Client: One arginine on a helix of the target, small ribosomal subunit protein bS20 from Verrucomicrobiota, is surrounded by residues of my 83-residue minibinder.

The target: MPNIKSAKRRMRSDEVKQTRNRGIKSSLKTAERRLDDAIKDGNKENTSSALKDVNSSYDRAAKHGVIHASKASRKKSRLAARANAAA

The starting binder: GLSLSEDEELSYEEVVRLFEDYAGPEYRRKFLGMAREYGMKPSMSYDLDDLADIANDALKYSKSEDFKLAARRLKGMAARLAQ

Backbone model:
């Protein structure tokens, strides 16, 4: 008979990782939306603050393996350029 | 033709070459301008998601019709490579 306790623990650990990854992905979307709102408002201080928050969110996603570090760098470069081009 | 999986990456130079092949030589300069303005760097590599994101940002935020034209072609190229 398979070890039910061991299988149950693996299942729970996978669910915790999936929930964490969804939360990190949701936080990225929220941070990017706040950056877009700040750009639309024309507020340089809020745009700079929102860009810092987006950058931190991508760094966290890379740390937890949600996104590769090189892909996080490309996202950050694009979002910084978005803020600059919209000005 | 060429098909890329979701996570395959192209170098910057490969993107430029494939774009020119796809869109024609008259679009190369428009693409290079758009790419520079929207955060592409020669030292980086790009997957299909990155290319779509660049194109969508240019379509949403650019006031340059040339950049929007290049962005539409880039979006079409990315969609074709995904098939």
């Amino acid at each position: 008979m398979p070890n039910i306790k061991s299988a149950k623990r693996r299942m729970r650990s996978d669910e915790v990782k999936q929930t964490r990854n969804r939360g990190i992905k949701s936080s990225l979307k929220t941070a990017e939306r706040r950056l877009d709102d700040a750009i639309k408002d024309g507020n340089k201080e809020n745009t700079s603050s929102a860009l810092k928050d987006v950058n931190s969110s991508y760094d966290r996603a890379a740390k937890h393996g949600v996104i590769h570090a090189s892909k996080a760098s490309r996202k950050k470069s694009r979002l910084a350029a978005r803020a600059n081009a919209a000005a | 033709g060429l098909s890329l999986s979701e996570d395959e990456e192209l170098s910057y130079e490969e993107v430029v070459r494939l774009f020119e092949d796809y869109a024609g030589p008259e679009y190369r300069r428009k693409f290079l301008g758009m790419a520079r303005e929207y955060g592409m760097k020669p030292s980086m590599s790009y997957d299909l998601d990155d290319l779509a994101d660049i194109a969508n940002d240019a379509l949403k935020y650019s006031k340059s019709e040339d950049f929007k034209l290049a962005a539409r072609r880039l979006k079409g190229m990315a969609a074709r490579l995904a098939q």

How is that arginine held?

Consultant: That is target R74. Binder M44, Y46 and D50 lie against it, E9, D47 and D50 form salt bridges to it, and S45 adds a backbone hydrogen bond. Acids on the binder's third helix also pair with target K71, K75, R78 and R82. All the structures and binding effects discussed here are computed, not measured.

Client: What does Y61D, in the third helix, do?

Consultant: It is predicted to be deleterious. Y61 hydrogen-bonds to target D36 and rests on R82 and A86. The candidate has no reliable placement, but aspartate probably loses that packing and brings a like charge toward D36.

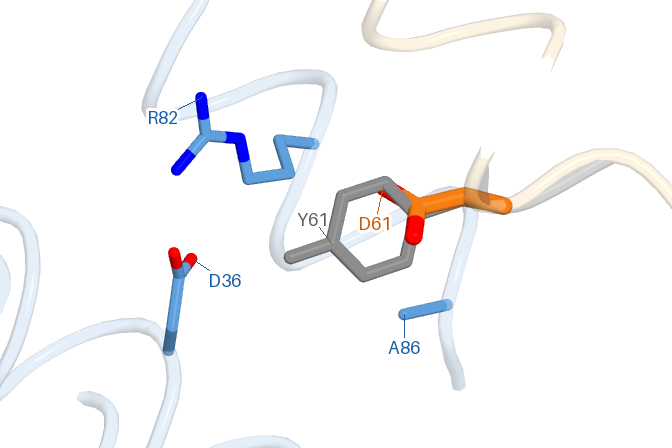
Y61D near target D36, R82 and A86, with the old side chain gray, the new one orange and target residues blue. These views use one predicted model apiece and draw its polar contacts as dashes; some don't hold up in repeat predictions, and the text doesn't count them.

Client: And K41T+D53W, in the loop and third helix?

Consultant: The pair scores below the start. Binder K41 only grazes target S77, whereas D53 forms salt bridges with target K75 and R78, which tryptophan cannot do. That is a plausible cost, but the pose is uncertain and the edits cannot be separated.

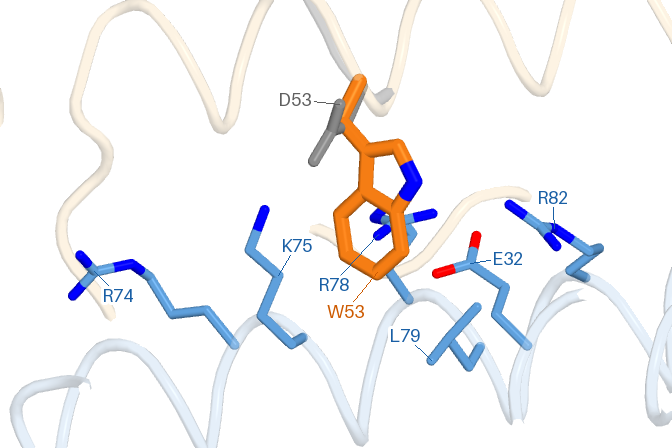
D53W overlaid on the earlier pose, with target K75 and R78.

Client: What about Y46K+I54T?

Consultant: It underperforms badly in silico. Binder Y46, in the loop, covers target R74, and I54, in the third helix, covers R78. No dependable complex emerges. Both edits may weaken packing against the arginines, and lysine adds positive charge beside a basic surface.

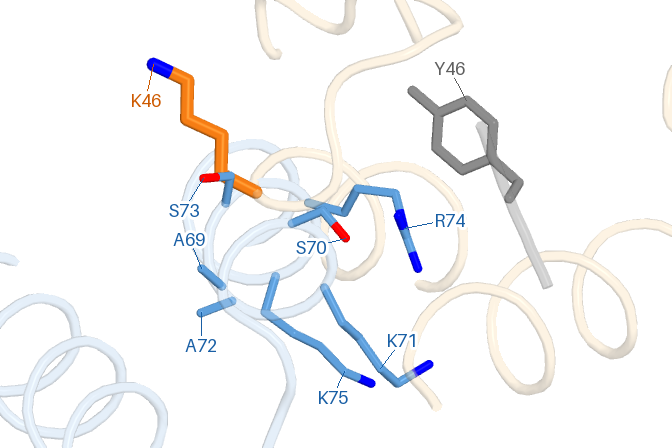
Y46K overlaid on the earlier pose, with target K71, R74 and K75.

Client: How does D53Y fare?

Consultant: Far below the start, with no convincing pose. This single edit suggests that a neutral ring cannot replace the acid pairing with target K75 and R78.

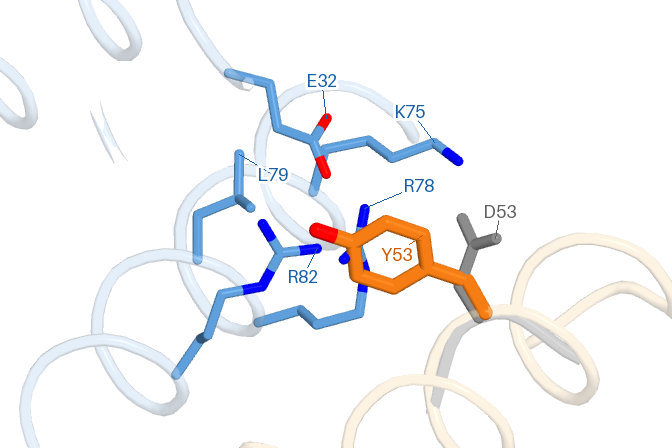
D53Y overlaid on the earlier pose, with target K75 and R78.

Client: And Y61W?

Consultant: It scores below the start. Tryptophan stays aromatic but is bulkier and lacks the hydroxyl that tyrosine offers target D36. Either difference could matter, and the placement is too uncertain to tell.

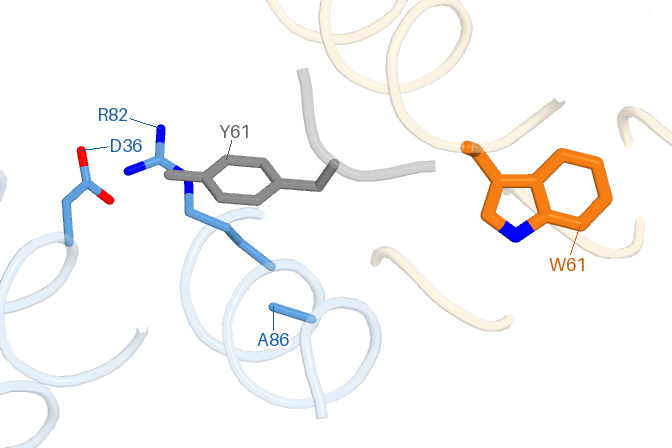
Y61W overlaid on the earlier pose, with target D36, R82 and A86.

Client: What happens with I54F?

Consultant: It is predicted to be beneficial, and this candidate becomes the working design. Both side chains lie against target R78. A flat ring may cover the arginine better, perhaps through a cation–π interaction, though the contact partner is unchanged.

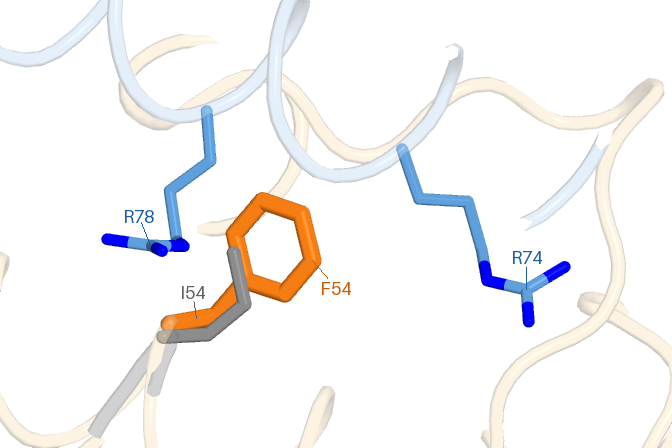
I54F with target R74 and R78.

Client: Suppose we add E37D+D49E, in the second and third helices.

Consultant: That outperforms the working design in silico, and both edits carry forward. Binder residue 37 only brushes target A81 and A85 in either form, while E49 keeps the salt bridges to target K71 and K75. Glutamate may reach those lysines more comfortably, but neither edit can be credited alone.

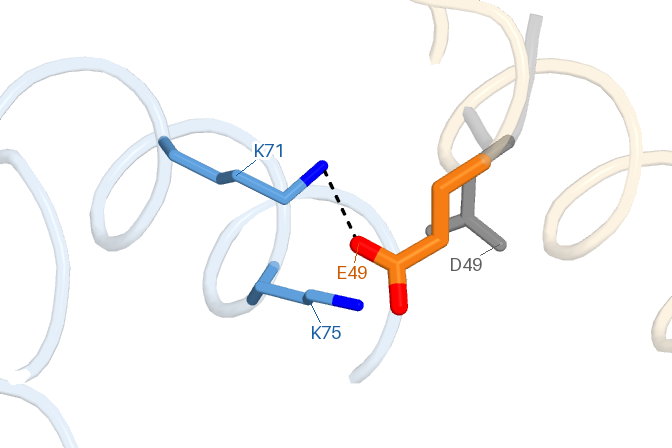
D49E with target K71 and K75.

Client: What about S45F, in the loop?

Consultant: It is predicted to be strongly deleterious. The hydrogen bond from S45 to target R74 is a backbone one, which phenylalanine could in principle keep. Yet the candidate cannot be placed reliably, so the bulky ring may disturb the loop's shape.

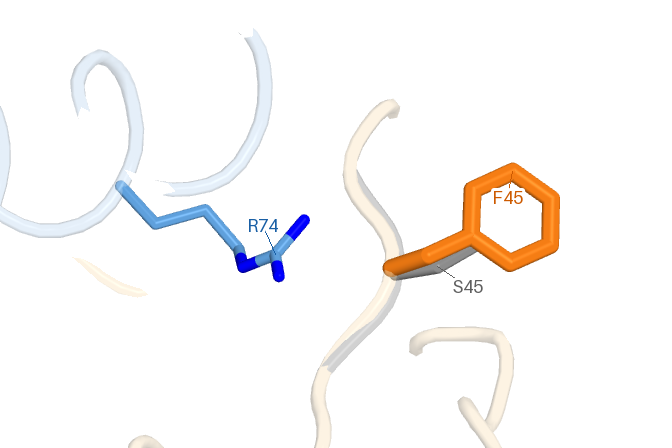
S45F overlaid on the earlier pose, with target R74.

Client: And K41A, in the same loop?

Consultant: It scores far below the working design, with no trustworthy pose. The lysine's faint contact with target S77 does not explain so large a loss.

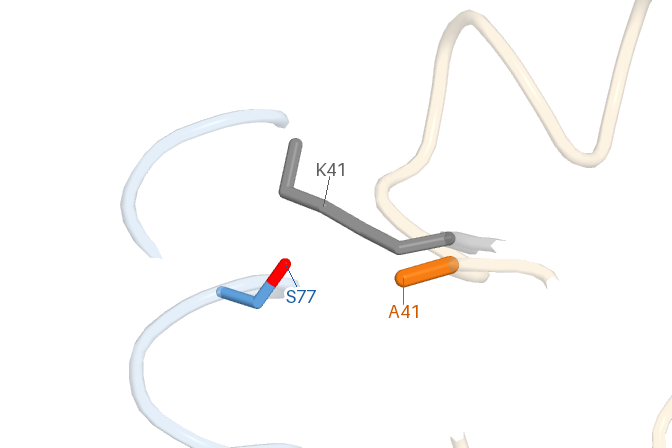
K41A with target S77.

Client: How does K41Q compare?

Consultant: It underperforms the working design in silico, though less severely than alanine. Glutamine gains a hydrogen bond to target S77, so a new contact need not mean a better design. Lysine may contribute something these contacts do not show.

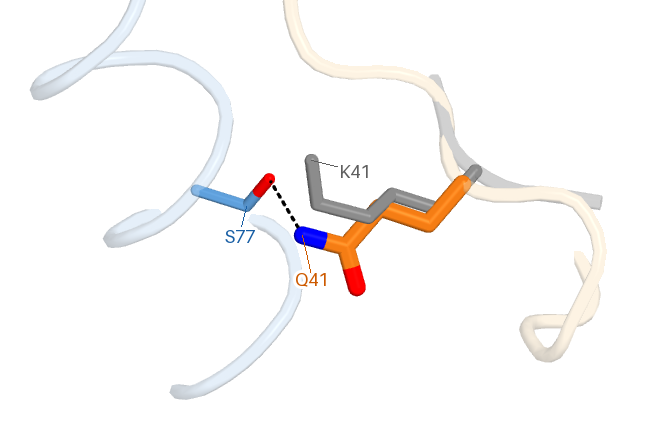
K41Q with target S77.

Client: What comes of M44Q+D50W?

Consultant: The pair is predicted to be highly deleterious. Binder M44, in the loop, and D50, in the third helix, both press against target R74, and D50 pairs with the charges of K71 and R74. The new arrangement is unresolved, but losing a hydrophobic side chain and an acid together probably undermines the hold on R74.

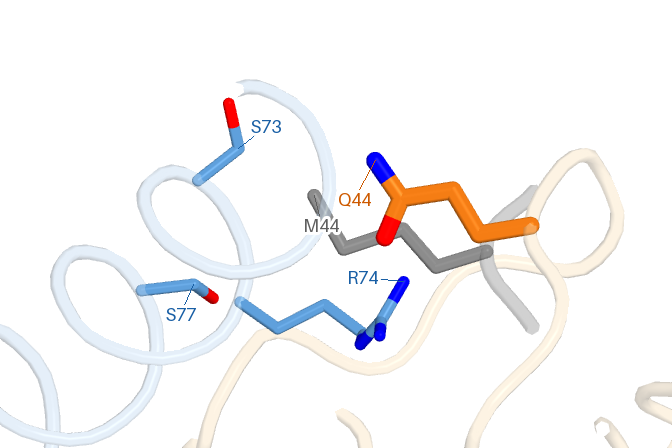
M44Q overlaid on the earlier pose, with target S73, R74 and S77.

Client: And M44L+Y46Q?

Consultant: That candidate scores far below the working design. Both original loop residues flank target R74, and no clear pose survives their replacement. Branched leucine may fit less well than flexible methionine, or glutamine may lack the surface of the ring, or both.

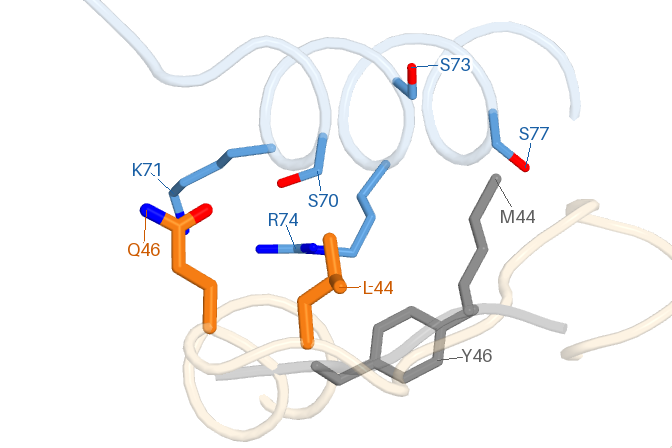
M44L+Y46Q overlaid on the earlier pose, with target S73, R74 and S77.

Client: What does D53F do?

Consultant: In silico it underperforms by a wide margin. The salt bridges from this position to target K75 and R78 disappear, and the binder is modelled in a different pose, with F53 against target R22, K25 and V66. The acid may therefore help determine where the binder sits.

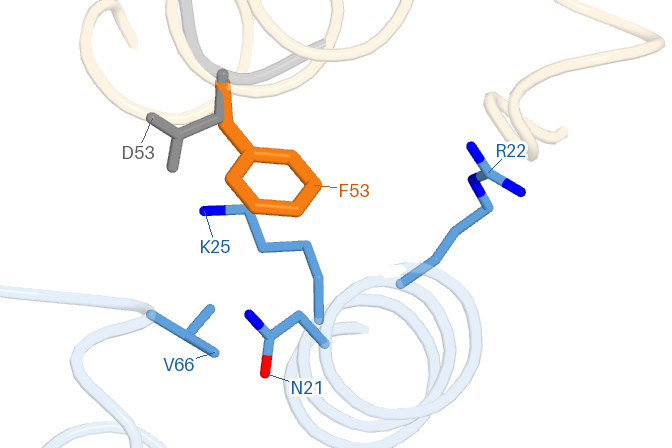
D53F with the old binder overlaid on the new pose, beside target R22, K25 and V66.

Client: And D50L?

Consultant: It is predicted to be strongly deleterious. Leucine has roughly aspartate's shape but cannot form its salt bridges to target K71 and R74, and the candidate finds no convincing placement. Packing alone seems insufficient here.

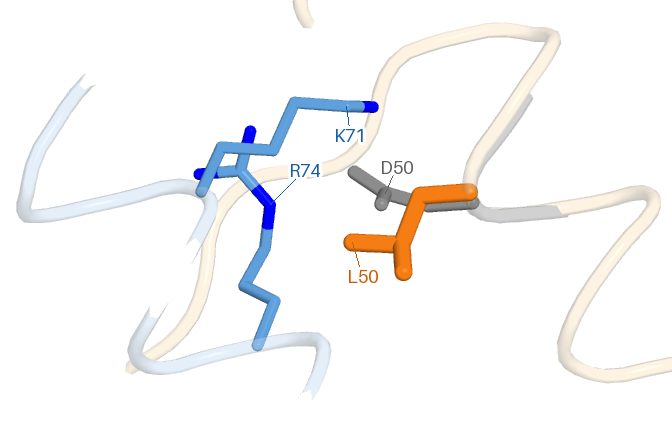
D50L overlaid on the earlier pose, with target K71 and R74.

Client: What about D53Y on the present working design?

Consultant: It scores far below it, again without a reliable pose. The edits carried forward apparently do not make up for losing the acid that faces target K75 and R78.

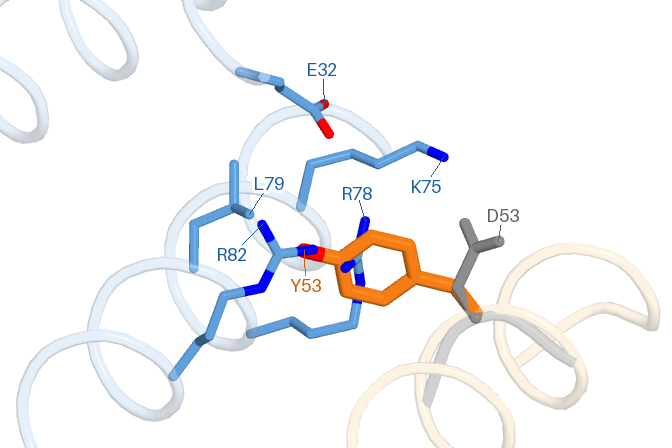
D53Y overlaid on the earlier pose, with target K75, R78 and R82.

Client: And D53E?

Consultant: It is predicted to be strongly beneficial and joins the working design. E53 keeps the salt bridges to target K75 and R78 and still lies along R78. Since the partners are the same, the extra methylene probably improves reach or geometry while preserving the charge that the aromatic replacements remove.

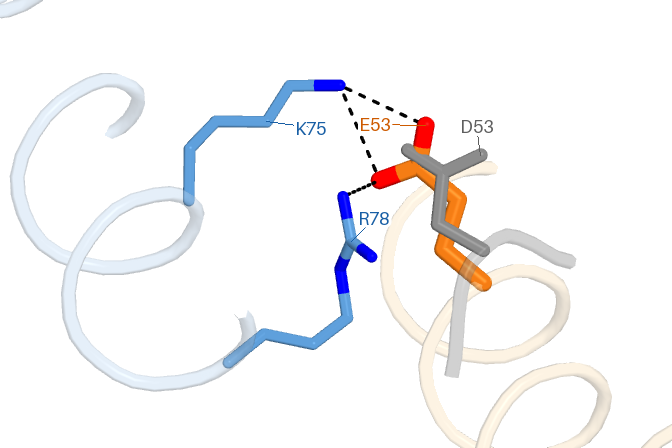
D53E with target K75 and R78.

Client: Which design is best overall?

Consultant: The one carrying E37D+D49E+D53E+I54F, which scores far above the start and has a confidently predicted interface.

Its sequence: GLSLSEDEELSYEEVVRLFEDYAGPEYRRKFLGMARDYGMKPSMSYDLEDLAEFANDALKYSKSEDFKLAARRLKGMAARLAQ

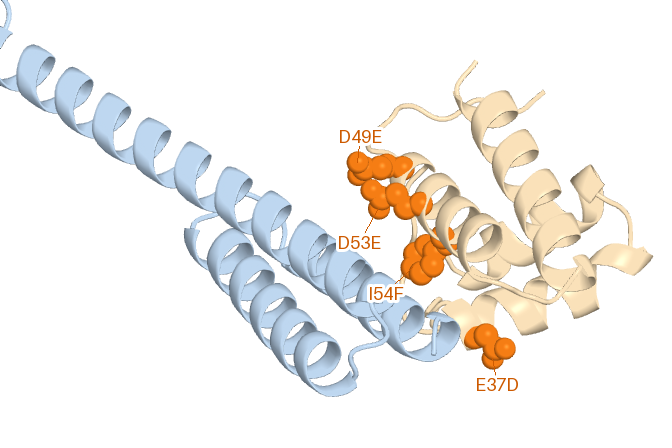
The whole final complex, with the target pale blue, the binder pale orange and side chains that differ from the start as orange spheres.

Client: So what does this target want from a binder?

Consultant: The predictions favor acids facing its basic helical surface, with packing along the arginines. Binder E9, D47 and D50 pair with target R74, while E49, E53 and D57 between them engage K71, K75, R78 and R82. Glutamate is favored at binder position 53, and at 49 it has support only together with E37D. For packing, the models favor binder M44 and Y46 against target R74, phenylalanine at 54 against R78, and tyrosine at 61 against R82 and A86, although its hydrogen bond to D36 is absent from the final model.

They also favor keeping K41 and S45 in the binder's loop, where G39 and S45 make backbone hydrogen bonds to target S77 and R74. The edits to avoid, by these predictions, are hydrophobic or aromatic replacements for the acids at 50 and 53, a bulky ring at 45, and aspartate or tryptophan at 61.